The target is a phage transcriptional regulator of the ArpU family from Pediococcus.

Target sequence: MDVMTLPKLNEKATGNQVKDFFRREYPRIARLAGKNPTELKSTNIDDMPRAPQYGNHVEDNVIEFSNNQLEYLRVVNAIKGCSMISQQIILYDLIQGYNVGWVSAALKYSPQRYNDLKKYAMNEFADTYEYWSGEDLHVYF

Starting antibody Fv, with the heavy chain (HC) and light chain (LC) each numbered sequentially: VH: QITLKESGPTLVKPTQTLTLTCTVSGFLLTDSGVHWIRQPPGKALEWLGVINPNGDTHYNAAFMSRLTITKDNSKNQVVLTMNNMDPVDTATYYCARSDDDTNGLGYWGQGTLVTVSS VL: DIQMTQSPSSLSASVGDRVTITCKASQDILDNLAWYQQKPGKAPKLLIYDADDRYTGVPDRFSGSGYGTDFTFTISSLQPEDIATYFCQQYLFYPETFGQGTKLEIK

Predicted structure:
């Protein structure tokens, strides 16, 4: 298999699409699900009330979510599918809006190492978000 | 369309408190932070501070003792309060926000000139 | 605080000239630098972000380069509408800081 048959990922442009997603779309997704967009509360499948009754109702519980709640859960699950460092970067930098200097200091990385980790985090989210939502934030050359 | 607009008094006396309001449209204050920047006539831009989507603030240490930035998310308003104004504080005051996919300040208000004189 | 020092403070050039403005940070800011154009009586307008990325809608005659502490802004072929003051800005650390500006005039 040669290079001409595979699309080449543009990691920087993909990161910019992920930044745009968290600035333009995520806050509305959170609000439509009744969540504070500046927090990332545990409201995923693991936190749903479980029926103590006979039988398995997992599929039934998923069907009962509104479209807005499902959209929010897809974002939360995509974030939780990332490495722990990537989750922290997404929360502090992309959701809460702290600058690189503040977040890198809080996470105890140099700004240069932090930039590499952030680029990785944004591209990791693009992968997990495509899995959970079907939405493709990747940009190719 | 994303807009920001500064409003408030254009003339204050020394020692008075300045209150400026930045009214935003086309985005929510839980989506993006808002910066305050000022520019004395003919001089460089001075960054005053920022209020983040979560409400946390960061101030320029030079102004920190007399500067407060607050917001009301439901009113789309960010409020700058600066105590003990002095003639050297005469400047055009801007509010601004970063662009959606960059860290640069892509959106600026038109600015409001505040004159501090007796 | 990070000091941003621009050179030159003012500059005259002819239409069609290549114009170069420099910005020096007092400490390493990586690529966390923006360039702005400001016309009299107007708010600044973002041209370049992350040192070398052109903002949407900005003509390709505007470019930036640099990393670390030394940055360059270039207009490849000066146009009459490019008369303005140009500023750099760092946004790596709080407080975010601006250069003092470069006033550009047409000869």

All structures here are computer models, and all binding effects are predicted from them rather than measured.

What happens with HC N54D, which puts a negative charge where a CDR-H2 asparagine rests against target T38 and hydrogen-bonds to target Y98? The mutant is predicted to bind far worse than the starting design, and it cannot be reliably placed on the target. Aspartate has nearly the same shape as asparagine, so its charge, which is costly to bury, is the likely problem.

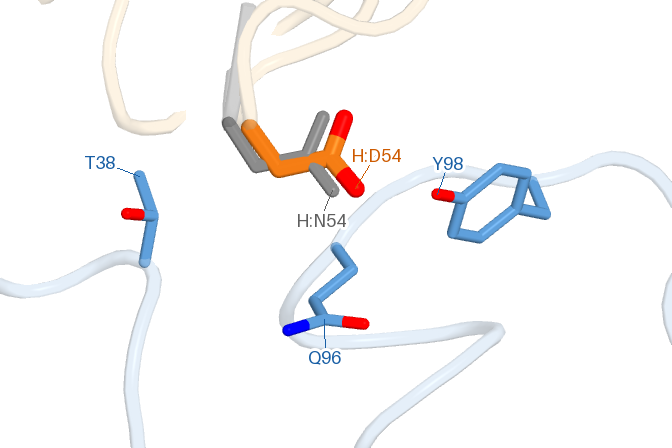
HC N54D laid onto the earlier design's pose near target T38, Q96 and Y98, with the old side chain gray, the new one orange and target residues blue. These views use one predicted model apiece and draw its polar contacts as dashes; the text goes by what most predictions agree on, which may be fewer bonds.

How does HC N54T fare, with a small, neutral side chain replacing that same partner of target T38 and Y98? Predicted binding is about unchanged, so the starting design stays. Threonine gives up both contacts and leans on target Q96 instead. This suggests that the hydrogen bond is dispensable if the replacement is polar and uncharged.

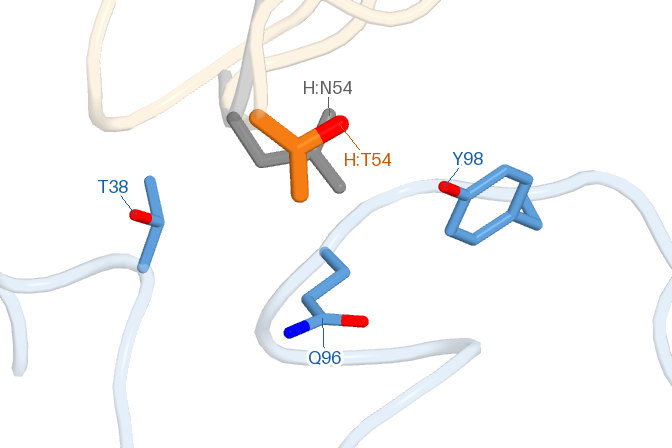
HC N54T beside target T38, Q96 and Y98.

What about HC D100E + LC D31P? In CDR-H3, HC D100 forms a salt bridge with target R24 and a backbone hydrogen bond to target R23, but lies near the like charge of target D20. LC D31, in CDR-L1, only grazes target N115. The pair underperforms badly in silico and yields no dependable pose. Proline may distort its loop, or the longer acid may fit poorly, but the two effects cannot be separated.

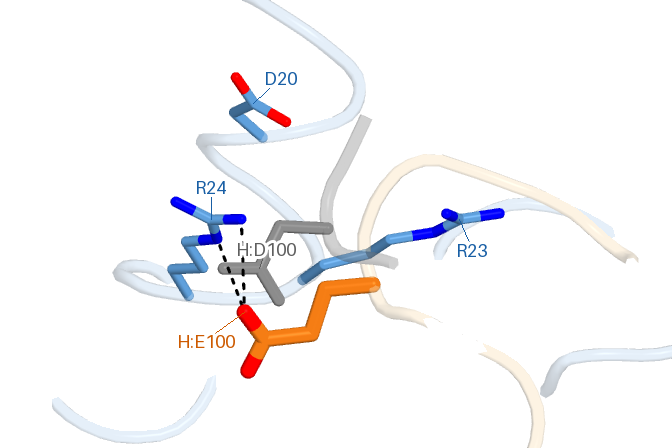
HC D100E with target D20, R23 and R24.

Does LC E96N matter, given that this CDR-L3 glutamate makes only faint contact with target N99? It is predicted to destabilize the complex severely, leaving no trustworthy pose. So slight a contact does not explain the loss, though the glutamate might help organize the neighboring loops.

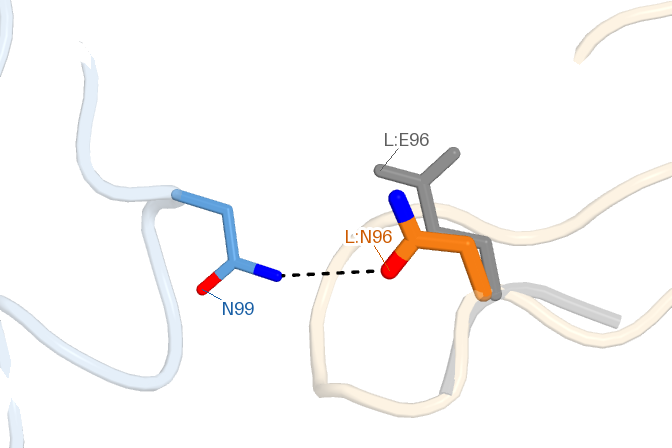
LC E96N next to target N99.

What does HC D101G do, removing a CDR-H3 side chain that brushes target N16, K19, D20 and R23? The mutant performs about like the starting design in silico and is not kept. Glycine skims the same residues, suggesting that the aspartate adds little overall. Elsewhere, LC L30 gains contact with target N115, and LC Y94 loses its hydrogen bond to the backbone of target N99.

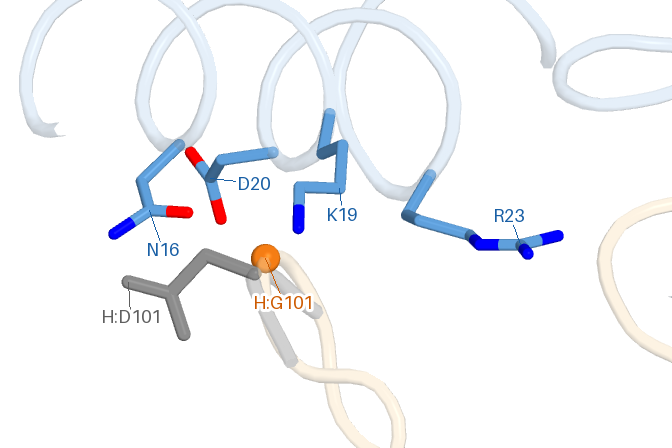
HC D101G facing target N16, K19, D20 and R23.

And HC D100N, which neutralizes the acid that pairs with target R24 and sits near target D20? Predicted binding hardly moves, and the starting design remains the best so far. Asparagine simply lies against target R23, while the LC Y94 hydrogen bond again disappears. Losing the salt bridge may be offset by relief from charge repulsion.

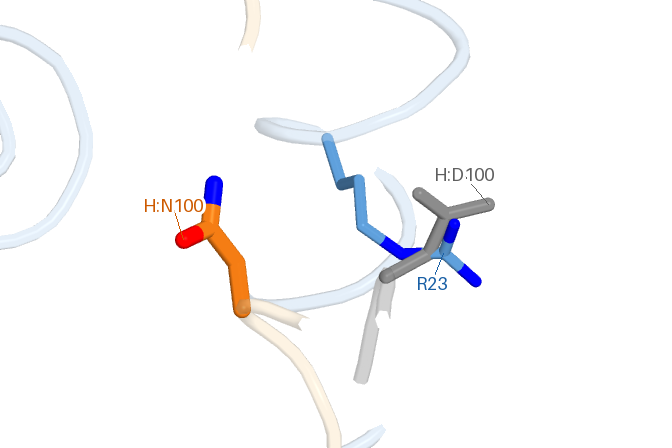
HC D100N near target R23, with the old binder laid onto the new pose.

What follows from HC D100Y + LC F93S, which swaps the acid facing target R24 for an aromatic ring and removes a CDR-L3 ring lying on target G101 and P111? This mutant outperforms the starting design in silico and becomes the best design so far. HC Y100 packs against target R23 and R24 and retains the backbone hydrogen bond, while LC S93 hardly reaches the target. LC D52 gains a salt bridge to target K12, and LC E96 takes over from LC L92 in hydrogen bonding to target N99. Tyrosine plausibly suits the arginines without repelling target D20, but neither mutation can be credited alone.

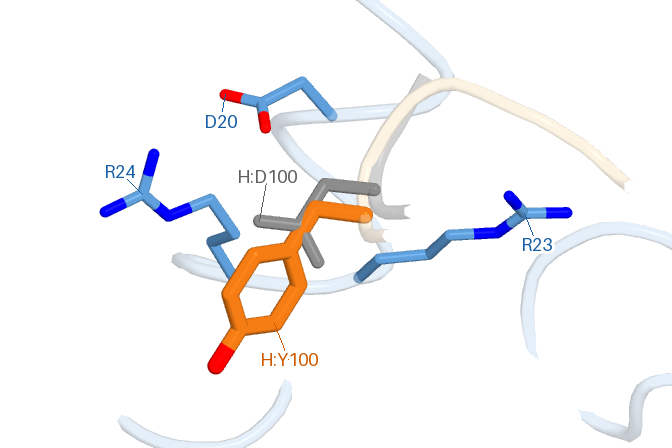
HC D100Y alongside target D20, R23 and R24.

On this new background, what comes of HC N52Y, enlarging a CDR-H2 residue that only skims target Q96, G97 and Y98? It is predicted to bind worse and is dropped. The ring does contact target G97 and Y98, and HC P53 meets target T38. However, HC T30 leaves target P37, and the newly gained LC D52 and E96 interactions vanish. The bulky ring may make room for itself by shifting the antibody.

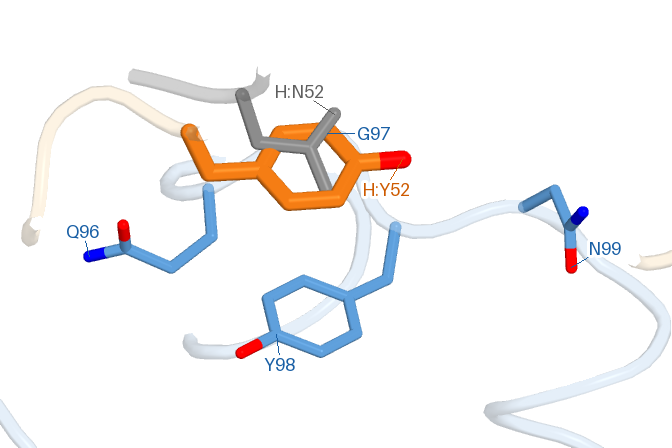
HC N52Y among target Q96, G97, Y98 and N99.

How does the same exchange play out in CDR-L1 as LC N32Y, where the asparagine scarcely reaches target V100? It is predicted to stabilize the complex and is carried forward. Tyrosine lies against target V100 and N115 and hydrogen-bonds to the latter, although the LC D52 salt bridge is lost. The ring probably fills unused space while its hydroxyl finds a polar partner.

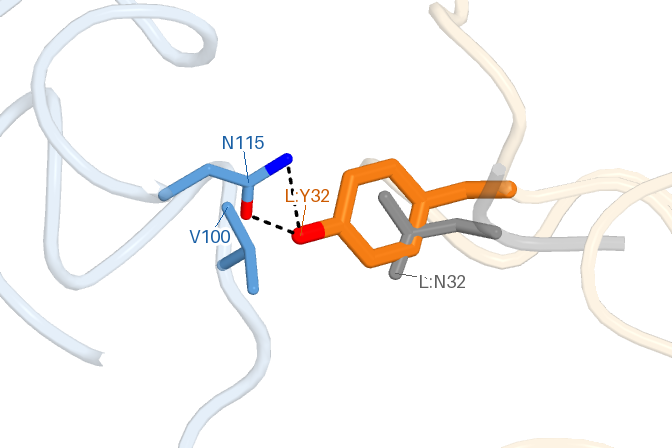
LC N32Y with target V100 and N115.

What if HC D101R reverses the charge of the aspartate that now rests on target N16, close to target D20? The mutant is predicted to bind better and becomes the best design so far. Arginine packs along target N16 and D20 and hydrogen-bonds to target Q17, though LC Y32 loses its packing on target N115. Since glycine made no difference on the earlier background, the gain likely reflects arginine's reach and positive charge more than mere removal of the acid.

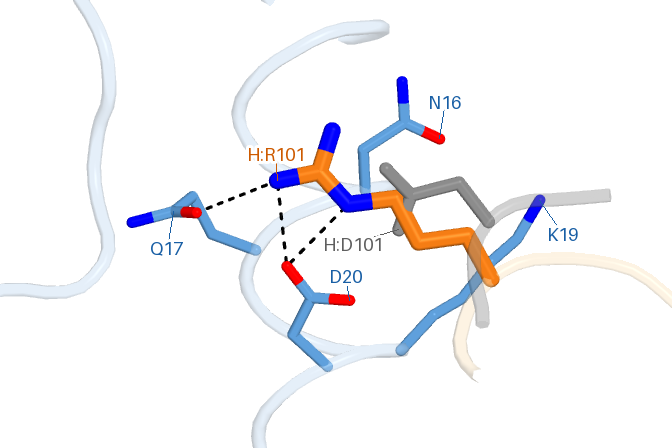
HC D101R facing target N16, Q17, K19 and D20.

What is the effect of HC Y100L, which puts an aliphatic side chain in place of the ring lying on target R23 and R24? It underperforms in silico, so tyrosine stays. Leucine contacts only target R23, without the backbone hydrogen bond, and LC E96 loses its bond to target N99. A flat aromatic face probably suits the arginines better than a branched hydrocarbon does.

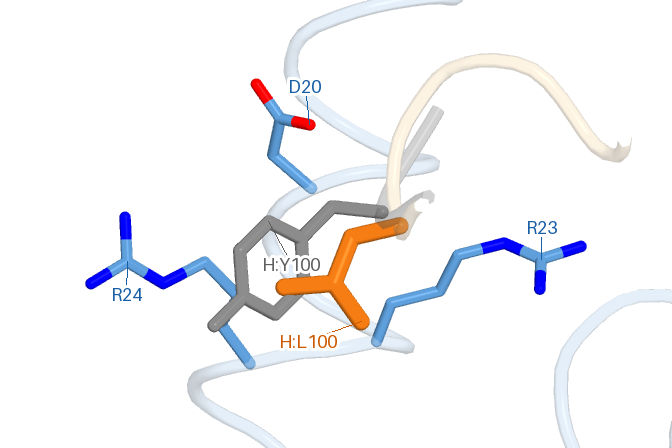
HC Y100L beside target D20, R23 and R24.

How about HC N54L + LC L30N? At this stage HC N54 touches target Q96 and hydrogen-bonds to target Y98, while LC L30, in CDR-L1, covers target P111 and Q112. The pair is predicted to bind far worse, and no reliable pose emerges. Making a polar site greasy and a greasy site polar could each hurt, so the cause remains unassigned.

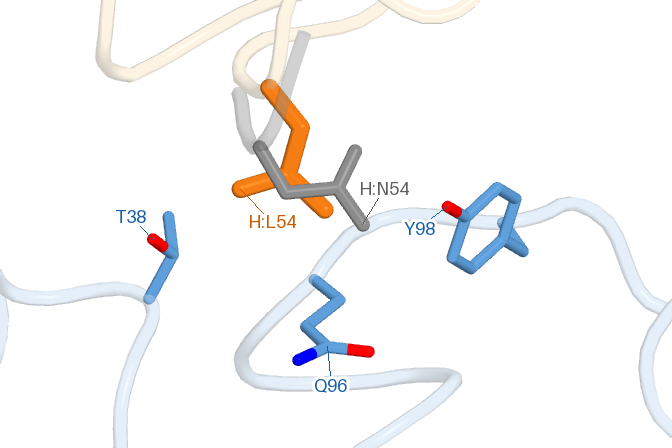
HC N54L near target T38, Q96 and Y98.

What changes with HC N52V, a compact hydrophobic replacement for the asparagine at the fringe of target Q96, G97 and Y98? In silico it is about level with the best design so far, and it is not adopted. Valine settles against target G97, while LC L92 loses its backbone hydrogen bond to target N99, perhaps an even trade.

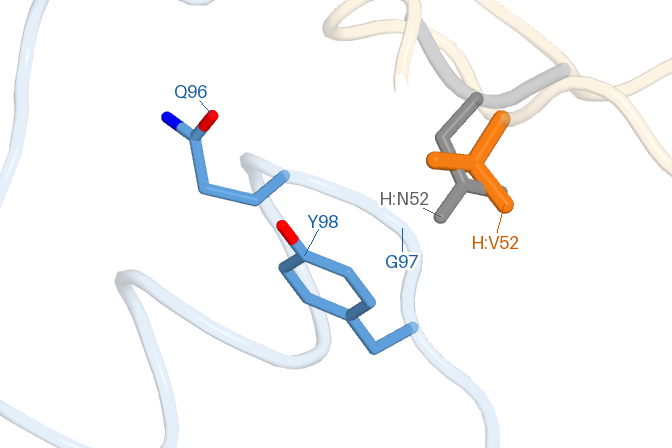
HC N52V with target Q96, G97 and Y98.

Where does HC S98Q + LC Y91L lead, altering CDR-H3 and CDR-L3 residues that lightly touch target R23 and N99, respectively? Predicted binding stays much the same, and neither mutation is kept. HC Q98 grazes target G97, and LC L91 grazes target N99, so both seem peripheral. HC T30 loses contact with target P37 and HC Y100 its backbone hydrogen bond, without evident net cost.

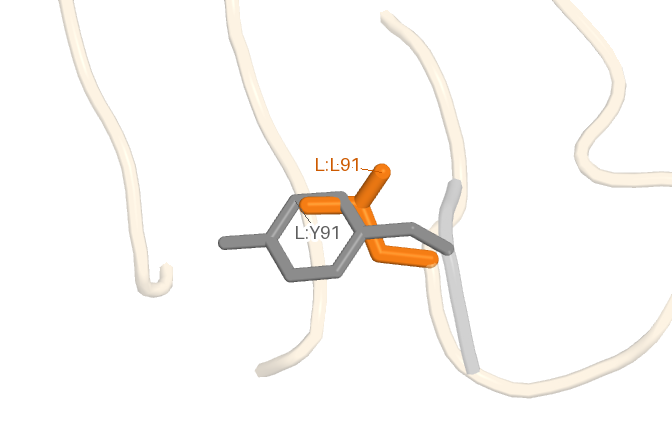
LC Y91L, with no target residue close enough to be drawn.

What does deleting a hydroxyl do in LC Y94F, where the CDR-L3 tyrosine hydrogen-bonds to the backbone of target N99 and packs against target N99 and W102? The mutation is predicted to destabilize the complex greatly. Phenylalanine retains only the packing on target N99. HC T30, HC N54 and LC L92 also lose contacts, while LC L30 and D52 gain some. Earlier mutants lost the same hydrogen bond without penalty, so the damage may come from also losing target W102 and from the wider rearrangement.

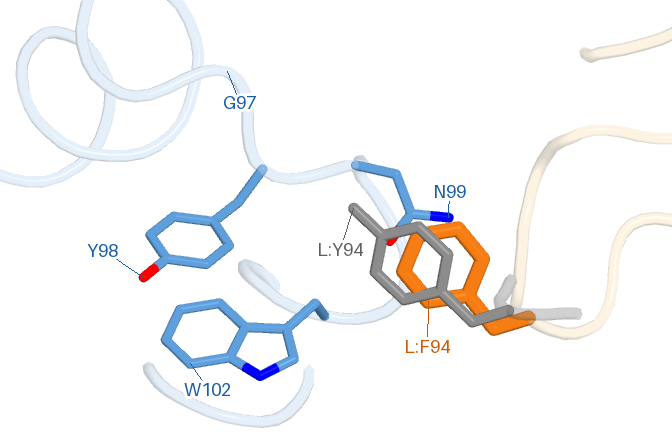
LC Y94F among target G97, Y98, N99 and W102.

How does HC Y100T compare, with a small polar residue replacing the ring on target R23 and R24? It is predicted to bind worse than the best design so far. Yet threonine preserves the packing and backbone bond and adds a hydrogen bond to target R24, and LC L30 reaches target N115. These contacts do not explain the result, although, as with leucine, the missing attraction between ring and arginine might.

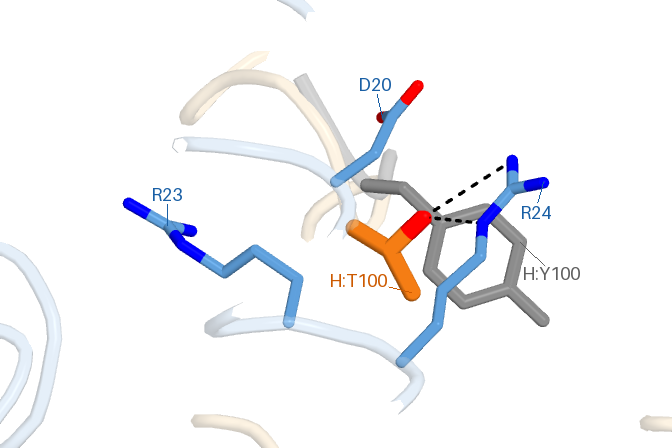
HC Y100T alongside target D20, R23 and R24.

What results from HC N52L + HC G104A, changing the asparagine that skims target Q96, G97 and Y98 along with a CDR-H3 glycine that has no lasting target contact? The mutant outperforms the best design so far in silico, and both mutations are kept. Leucine nestles against target G97 and Y98, while alanine still makes no lasting contact. LC Y32 regains its packing on target N115, HC N54 loses its packing on target Q96, and LC E96 loses its bond to target N99. Leucine may offer more reach than valine without tyrosine's bulk, but alanine could also stiffen its loop, and neither was tested alone.

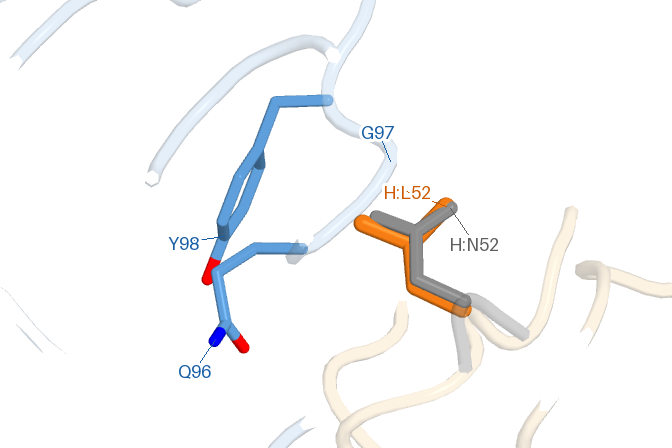
HC N52L beside target Q96, G97 and Y98.

That mutant is the best design overall and is predicted to bind far better than the start. It carries HC N52L + D100Y + D101R + G104A and LC N32Y + F93S.

Final sequence: VH: QITLKESGPTLVKPTQTLTLTCTVSGFLLTDSGVHWIRQPPGKALEWLGVILPNGDTHYNAAFMSRLTITKDNSKNQVVLTMNNMDPVDTATYYCARSDYRTNALGYWGQGTLVTVSS VL: DIQMTQSPSSLSASVGDRVTITCKASQDILDYLAWYQQKPGKAPKLLIYDADDRYTGVPDRFSGSGYGTDFTFTISSLQPEDIATYFCQQYLSYPETFGQGTKLEIK

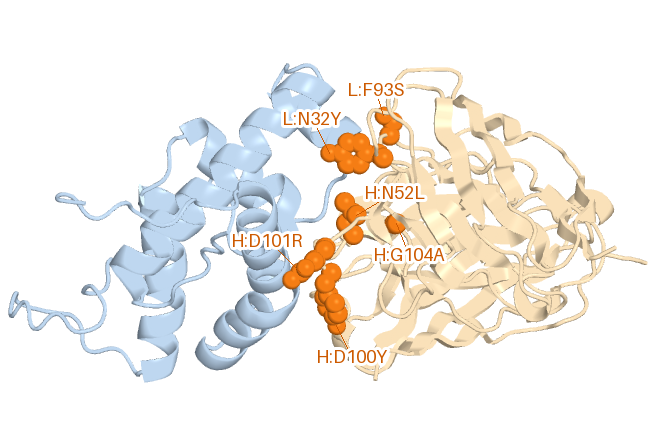
The whole final complex, with the target pale blue, the binder pale orange and the side chains that differ from the start as orange spheres.

What, then, does this target want from a binder? Along the helical stretch from target N16 to R24, the predictions favor an aromatic ring at HC 100 against the arginines, and a long, positive side chain at HC 101, which in the final model forms a salt bridge with target D20. Around target Q96 to W102, they favor tyrosine at LC 94, a small, neutral, polar residue at HC 54 and, together with HC A104, leucine at HC 52. They also favor tyrosine at LC 32 to span target V100 and N115.

The rest of the modelled interface was not tested residue by residue. HC D56 and H58 meet target Y98, LC L92 makes backbone hydrogen bonds to target N99 and G101, and LC L30 covers target P111 and Q112. The acids HC D31 and LC D53 pair with target R31 and K12, respectively.

The predictions argue against aspartate at HC 54, tyrosine at HC 52, leucine or threonine at HC 100, phenylalanine at LC 94 and asparagine at LC 96. HC D100E + LC D31P and HC N54L + LC L30N are also strongly disfavored, though the evidence applies only to each pair as a whole.